The starting design was a 121-residue nanobody that sat against its target, a DUF4907 domain-containing protein from Bacteroidota, with all three CDR loops in contact. Nothing was tested at the bench: the structures and all effects on binding are model predictions.

Target sequence: MKQYILVLLLSSFFLTSMSQESEVVEAIEYKMVVKLDIRTETFKADTGWGYNIFLDGQQYIHQDIIPSVPEHYGFKSEEDAAKTAQFVANKIRRNIIPPSVTPQELDSLGVYEMKEK

Starting nanobody: QVQLVESGGGLVQAGGSLRLSCAASGFTVRIHSMHWYRQAPGKEREWVAAILIVGGTTHYADSVKGRFTISRDNAKNTVYLQMNSLKPEDTAVYYCNVKKLINVEGADDYWGQGTQVTVSS

Here is the predicted structure of the unmutated complex.
């Protein structure tokens, strides 16, 4: 659900007359600061689970395999895909763009086991 | 297809003001980080300002802080650069830029053709 934050941008026009008193009419330009709607969804892909991320209803990310690792297959469960999607969405909320994840971050989420060093 | 069209440049005396516009098409400025860069003759292109996705957060190069303001109008799909207290060293071609994701690992840069700003002493 979108939330609107009304931001008042005040523009002032001063009309000064030495012979007449004029009422200054301020032009109020309302800039609505629309809170970003971030929605995630999971889906079943060929090799496992994936996720989509939508920003204000537009598809922003489509991820059908585990990102940033050498293996080319999806998440082993819907829960793992959902956890990763929320982690990525949180990076977007923090203005981290691209919202990249590292193998270490995936390991910490419990959605990917890093191989021995 | 992504297009960025800058306008509003011109010749202005030092201390003056200009407002640049960047009209965007092929994507929504609301959900993308938008930037202004500038390039003076014989110099490398330098970053000037950014407006980010969340909260309308803005950032500025030190050389323009307090004088320049980036903003956007989502209804018009347009980004602005209000430039006040202009100095001769602000003379440059100003470019609008967007970074669009290829995937979560990377992004492509898209640029406008630029608008000339000339500040005379």
């Amino acid at each position: 659900m979108k939330q609107y934050i009304l931001v008042l941008l005040l523009s002032s026009f001063f009309l000064t007359s030495m012979s007449q008193e004029s009422e200054v009419v301020e032009a109020i330009e309302y800039k609505m600061v629309v809170k970003l709607d971030i929605r995630t969804e999971t889906f079943k892909a060929d090799t496992g689970w994936g996720y989509n991320i939508f920003l204000d209803g537009q598809q922003y990310i489509h991820q059908d395999i585990i990102p940033s690792v050498p293996e080319h297959y999806g998440f082993k469960s819907e829960e793992d895909a959902a956890k990763t999607a929320q982690f990525v969405a949180n990076k977007i909320r923090r203005n981290i763009i691209p919202p990249s994840v590292t193998p270490q971050e995936l390991d910490s989420l419990g959605v990917y086991e890093m191989k021995e060093k | 297809q992504v297009q960025l069209v800058e306008s509003g440049g011109g010749l202005v005396q030092a201390g003056g003001s200009l407002r640049l516009s960047c009209a965007a098409s092929g994507f929504t400025v609301r959900i993308h980080s938008m930037h202004w860069y500038r390039q003076a003759p014989g110099k490398e292109r330098e970053w000037v300002a950014a407006i980010l996705i969340v909260g309308g957060t803005t950032h500025y190069a030190d050389s323009v802080k307090g004088r320049f303001t980036i903003s956007r109008d989502n209804a018009k799909n347009t980004v602005y650069l209000q430039m006040n207290s202009l100095k001769p060293e602000d003379t440059a071609v100003y470019y609008c830029n967007v970074k669009k994701l290829i995937n979560v690992e990377g992004a492509d840069d898209y640029w406008g053709q630029g608008t000339q700003v000339t500040v005379s002493s």

Residues are numbered sequentially along each chain, not by an antibody scheme. In the binder's CDR1, T28 hydrogen-bonded to target Q58, R30 formed a salt bridge with target D56, and I31 lay against target L55, D56 and Q58. CDR2 residues L52, I53 and V54 gathered around target N95, the latter two hydrogen-bonding to it through their backbones. In CDR3, L101 and V104 covered a largely nonpolar patch including target Y60, I61, P67, P98 and P99, while E105 reached target S68.

Edits always name binder residues. Each mutant was built from and compared with the reference, the best design so far, which was initially the starting nanobody.

## Mutant 1: L52I

L52I altered a CDR2 leucine that rested against target N95. The edit was predicted to be deleterious and was dropped. The model could not place the mutant reliably, so its contacts were unknown. Isoleucine matches leucine in size but branches at the beta carbon, which may have crowded the loop backbone.

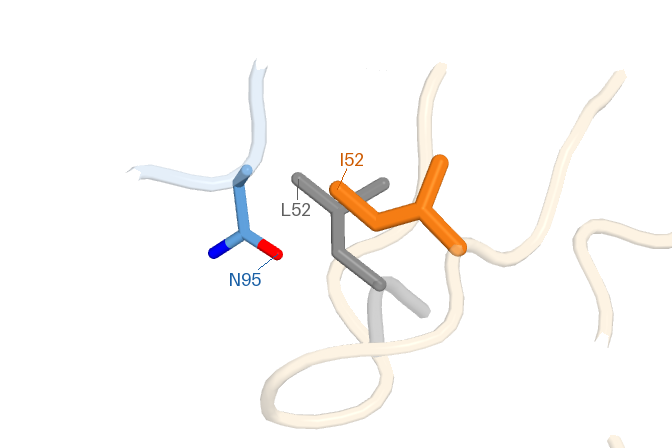
L52I beside target N95, with the old side chain gray, the new one orange and target residues blue. Here and below, any dashes link polar atoms that lie close in one sampled model; a bond that most other predictions lack is treated as absent in the text.

## Mutant 2: V54H, E105T

V54H replaced a valine touching target R93 and N95, and E105T shortened the glutamate touching target S68. By the model, this mutant was less likely to bind, so the reference stood. No dependable pose emerged. A larger, polar ring may have suited the valine's site poorly, or threonine may have fallen short of the target serine; the two effects could not be separated.

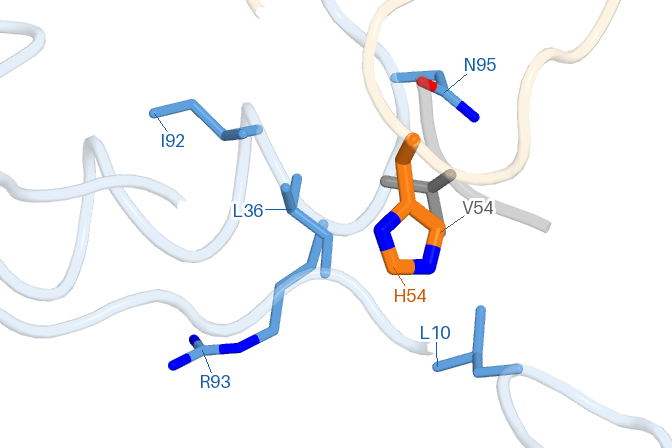
V54H with target L36, I92, R93 and N95.

## Mutant 3: R30K, L52P, L101V

R30K changed the arginine that paired with target D56, touched target L36 and hydrogen-bonded to the backbone of target V34. L52P replaced the leucine on target N95, and L101V trimmed the one on target Y60, I61, P98 and P99. The set was predicted to be deleterious and was discarded. Its placement was uncertain. Lysine offers fewer hydrogen bonds than arginine, proline constrains the backbone and valine has less reach, so any might have contributed.

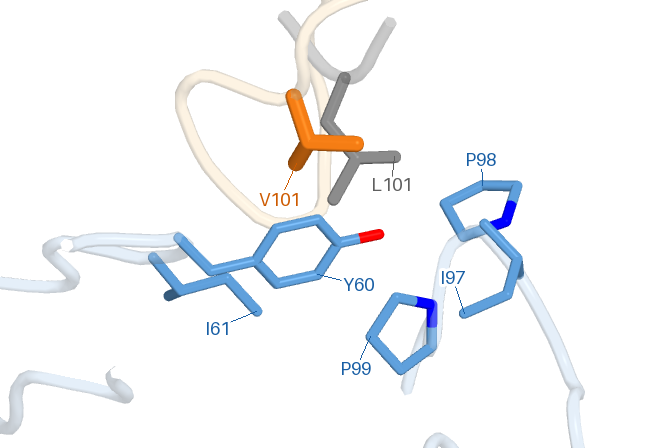
L101V with target Y60, I61, I97, P98 and P99.

## Mutant 4: I31Y

I31Y put an aromatic ring where isoleucine met target L55, D56 and Q58. The model rated this mutant less likely to bind, and it was not kept. There was no reliable pose to inspect, but the site may have been shaped for a compact aliphatic group, which tyrosine is not.

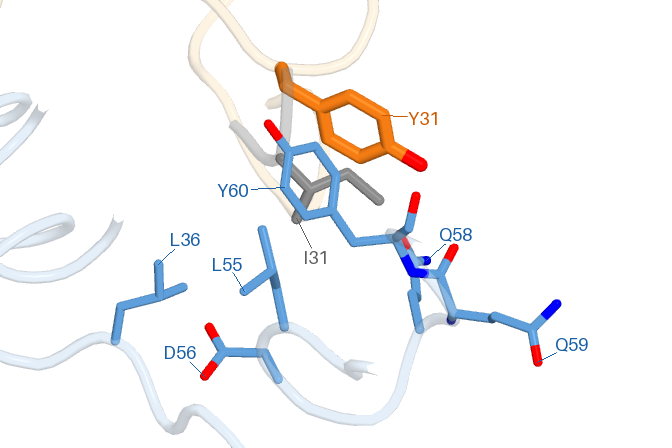
I31Y with target L36, L55, D56, Q58 and Y60.

## Mutant 5: I31T, I53V, L101I

Three aliphatic residues changed: I31T against target L55, D56 and Q58; I53V against target L36 and I97; and L101I against the patch around target Y60. Together they were predicted to be deleterious, leaving the reference unchanged. The binder's position was unresolved. Each edit removed or rearranged nonpolar surface, and small losses of fit may have added up.

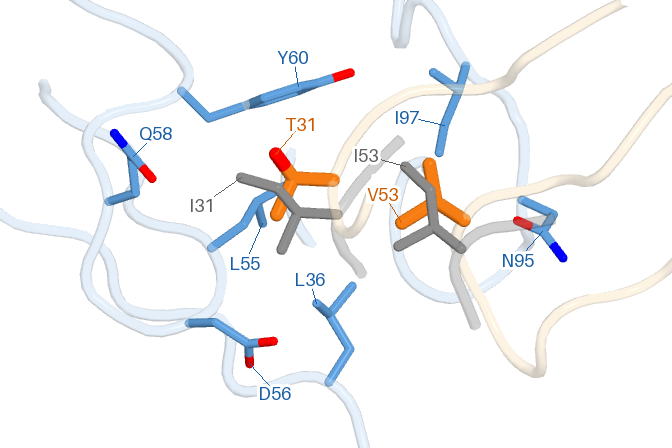
I53V and I31T with target L36, L55, D56, Q58, Y60 and I97.

## Mutant 6: N103T

N103T changed a CDR3 asparagine that had no persistent contact with the target. It was predicted to be strongly beneficial, and the mutant became the reference. T103 settled against target Q63, and the pose shifted, bringing binder H32 and I53 onto target Y60. Threonine's methyl group and restricted backbone preferences may have seated CDR3 better, with consequences across the other loops.

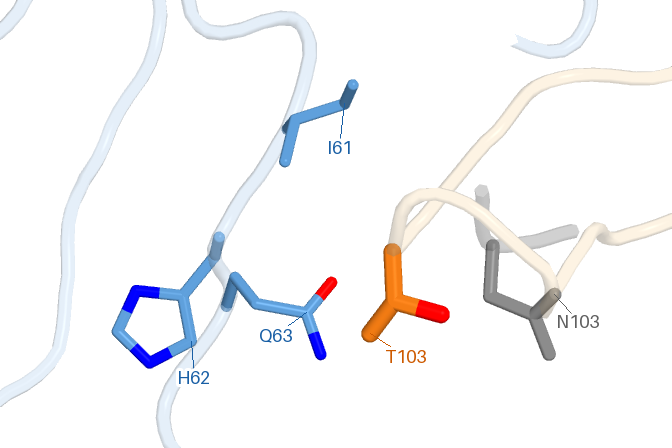
N103T with target I61, H62 and Q63.

## Mutant 7: I31D, S33A, E105L

I31D introduced a charge against target L55, D56 and Q58. S33A changed a serine that only grazed target I97, and E105L replaced a glutamate now hydrogen-bonded to target S68. This mutant was far less likely to bind, by the model, and was set aside. No trustworthy pose was found. Plausibly the new aspartate repelled target D56, and leucine could not supply the side-chain hydrogen bond, though neither edit was isolated.

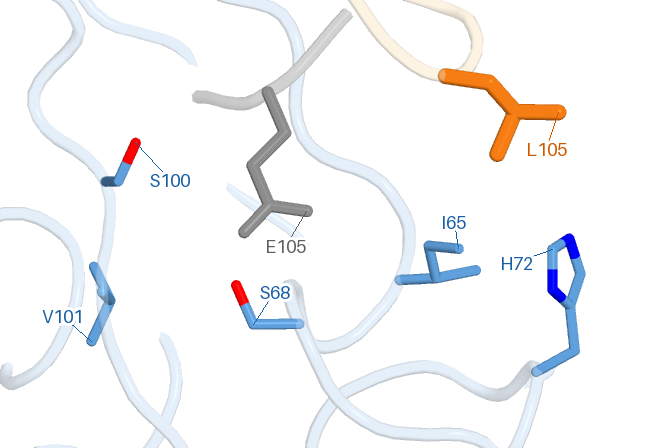
E105L near target I65, S68, H72 and S100, with the mutant laid onto the reference pose.

## Mutant 8: R30W, I31K, I102N

R30W replaced the salt-bridge partner of target D56, and I31K the isoleucine on target L55, D56 and Q58. I102N changed a residue whose backbone hydrogen-bonded to that of target H62. The prediction was strongly deleterious, and the reference remained. The model could not settle on a pose. Tryptophan cannot form a salt bridge, and moving the positive charge one position along probably did not substitute for it.

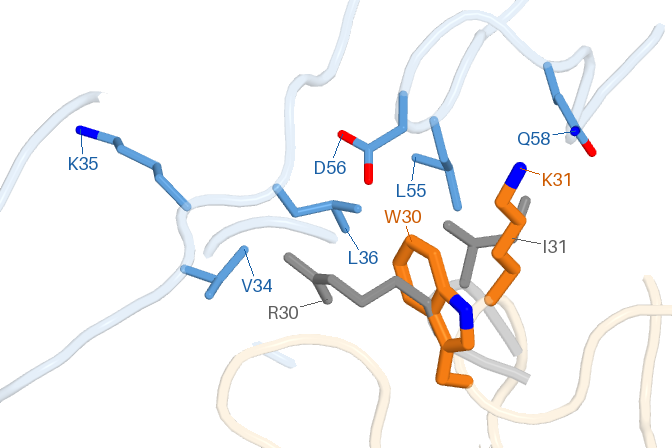
I31K and R30W with target V34, L36, L55, D56 and Q58.

## Mutant 9: L52N, I53E, G55S

All three edits fell in CDR2: L52N at the contact with target N95, I53E at the contact with target L36, Y60 and I97, and G55S at a glycine with no regular target partner. The model made this mutant much less likely to bind, so none was retained. Its contacts could not be established. A carboxylate among nonpolar side chains was a likely cost, although losing the leucine or the flexible glycine could also have mattered.

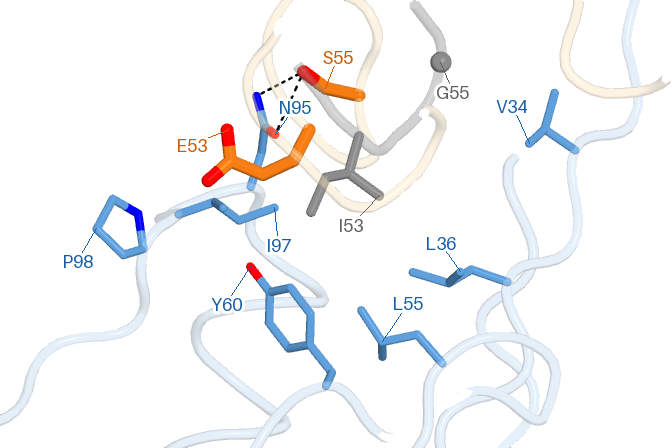
I53E and G55S with target L36, Y60, N95 and I97.

## Mutant 10: I53L

I53L exchanged isomers at the residue that touched target L36, Y60 and I97 and made a backbone hydrogen bond to target N95. The edit was predicted to be strongly deleterious and was rejected. In a shifted pose, L53 kept only the contact with target I97. The site apparently depended on isoleucine's particular shape, since equal size and similar hydrophobicity preserved neither the full packing nor the hydrogen bond.

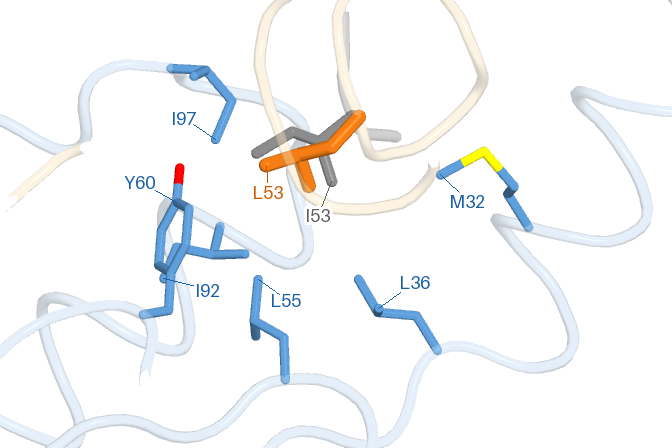
I53L with target L36, L55, Y60, I92 and I97, with the old binder laid onto the new pose.

## Mutant 11: I31K

I31K was now made alone, again replacing the isoleucine on target L55, D56 and Q58. By the model, binding became far less likely, and the reference was kept. No reliable pose resulted. Although lysine might have paired with target D56, nonpolar contact with target L55 seemed to matter more. This edit could by itself have accounted for the predicted loss in mutant 8.

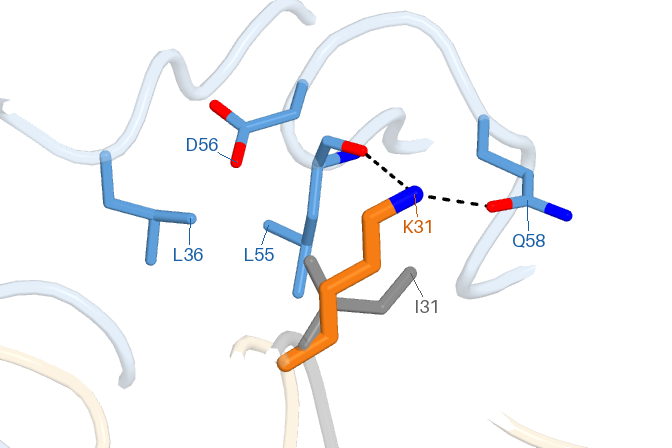
I31K with target L36, L55, D56 and Q58.

## Mutant 12: S33L, T103H

S33L enlarged the serine at the edge of target I97, while T103H replaced the threonine on target Q63. The pair was predicted to be highly deleterious and was not carried forward. The docking was too uncertain to read. Both edits added bulk, so either might have crowded the interface, and histidine also removed the threonine that had helped earlier.

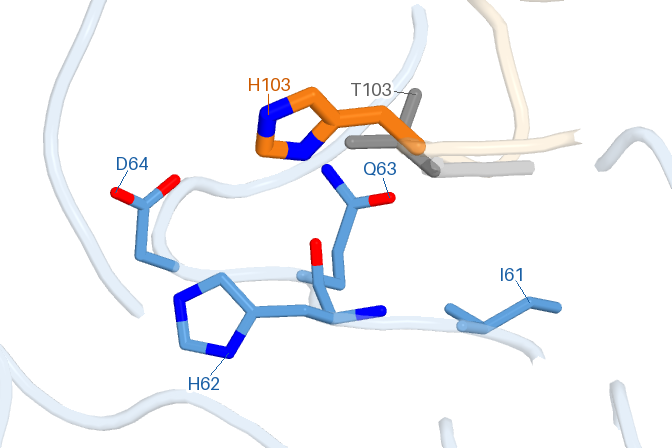
T103H with target I61, H62, Q63 and D64.

## Mutant 13: S33A, I102F, E105D

S33A again changed the serine grazing target I97. I102F altered the residue joined backbone to backbone with target H62, and E105D shortened the glutamate bonded to target S68. This mutant was more likely to bind, by the model, and became the reference with all three edits. F102 kept the backbone bond, A33 had no stable target contact, and D105 only brushed target S68 and S100. Binder L101 also lost touch with target I61. These contacts did not explain the gain, and no single edit could be credited.

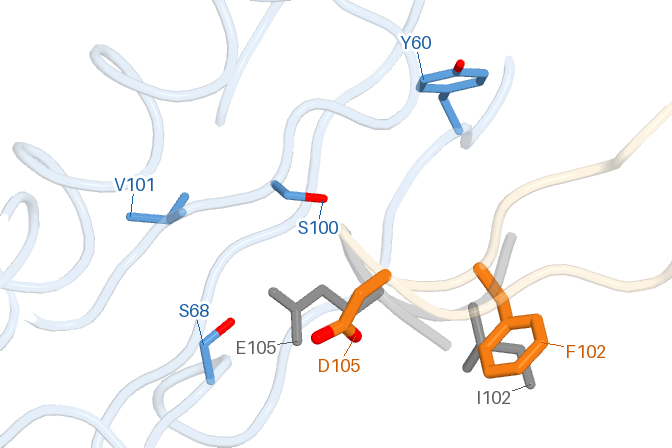
I102F and E105D with target Y60, S68, S100 and V101.

## Mutant 14: L101V, T103N, V104I

L101V shortened the leucine on target Y60 and P98, and T103N restored asparagine at the contact with target Q63. V104I enlarged a valine that lay against target P67, V88 and P99 and made a backbone hydrogen bond to target Q63. The combination was predicted to be deleterious, so the reference held. V101 touched target Y60, I61 and P98, but N103 merely skimmed target H62, Q63 and D64, and I104 retained only its backbone bond. Looser packing at binder positions 103 and 104 was the likely cost, consistent with mutant 6.

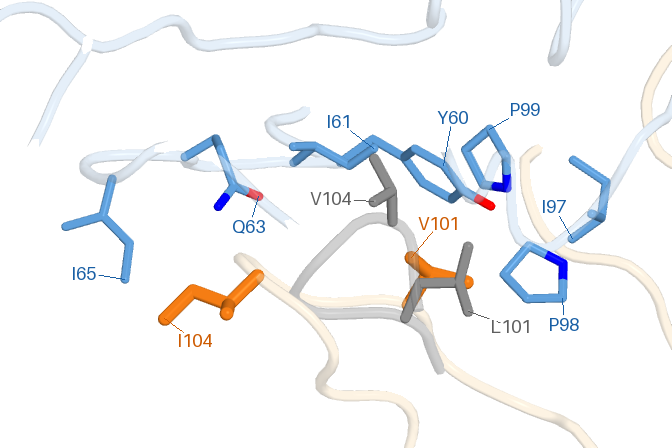
V104I and L101V with target Y60, I61, Q63, P98 and P99, with the old binder laid onto the new pose.

## Mutant 15: A33V, F102I

A33V enlarged an alanine with no lasting target contact, and F102I restored isoleucine at the backbone link to target H62. The edits were predicted to be beneficial, and both entered the reference. V33 now rested on target I97, while I102 preserved the backbone bond. Valine may have filled a small nonpolar gap, although its effect was not separated from that of the reversion.

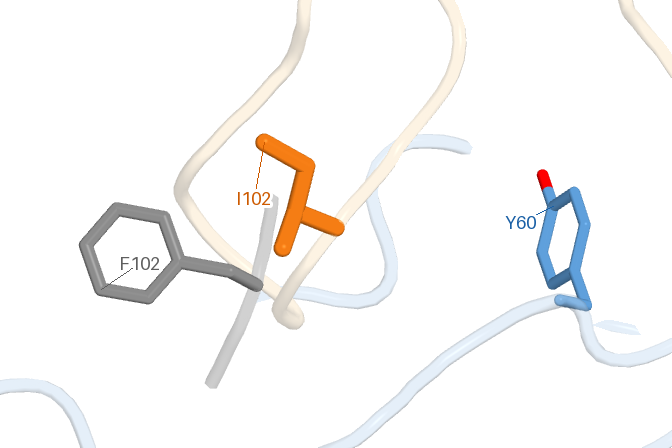
F102I beside target Y60.

## Mutant 16: I53V, V54W, L101E

I53V trimmed the isoleucine on target L36, Y60 and I97, and V54W enlarged the valine on target R93 and N95. L101E placed a charge against target Y60, I61 and P98. The model judged the mutant far less likely to bind, and it was discarded. No credible pose remained. Lost packing, excess bulk and a poorly solvated carboxylate were all possible causes.

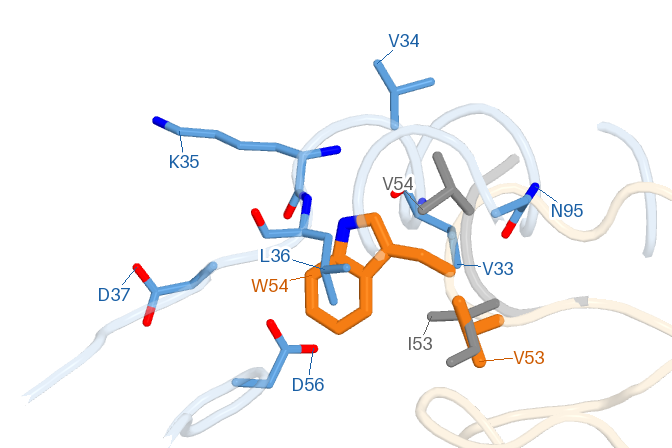
V54W and I53V near target V34, K35, L36, D56 and N95, with the mutant laid onto the reference pose.

## The best design and what the target favors

The best design was mutant 15, which differed from the start by S33V, N103T and E105D. By the model, it was far more likely to bind than the starting nanobody, and its interface was predicted with confidence. In it, binder D105 hydrogen-bonded to target S68.

Final nanobody: QVQLVESGGGLVQAGGSLRLSCAASGFTVRIHVMHWYRQAPGKEREWVAAILIVGGTTHYADSVKGRFTISRDNAKNTVYLQMNSLKPEDTAVYYCNVKKLITVDGADDYWGQGTQVTVSS

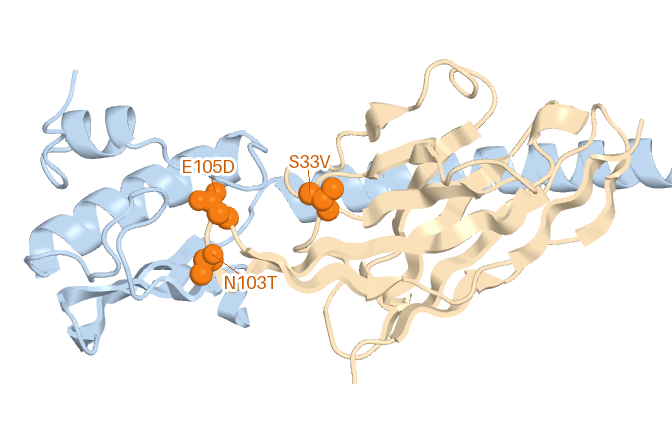
The final complex, with the target pale blue, the binder pale orange and the side chains that differ from the start as orange spheres.

The predictions favored closely fitting aliphatic side chains, most clearly binder I31 against target L55, I53 among target L36, Y60 and I97, and L52 beside target N95. Threonine at binder position 103, against target Q63, gave the largest predicted gain. Support for binder V33, V54, L101 and V104 as nonpolar contacts came only from combined edits.

The preferred design also kept binder R30 paired with target D56, an acidic residue at binder position 105 near target S68, and backbone hydrogen bonds to target H62, Q63 and N95. The bond from binder position 102 formed with either isoleucine or phenylalanine.

The predictions argued against lysine or tyrosine at binder position 31 and, less directly, against acidic residues at 31, 53 or 101 and bulky ones at 33, 54 or 103. They also disfavored swapping leucine and isoleucine at 52 or 53, where shape appeared to matter as well as hydrophobicity.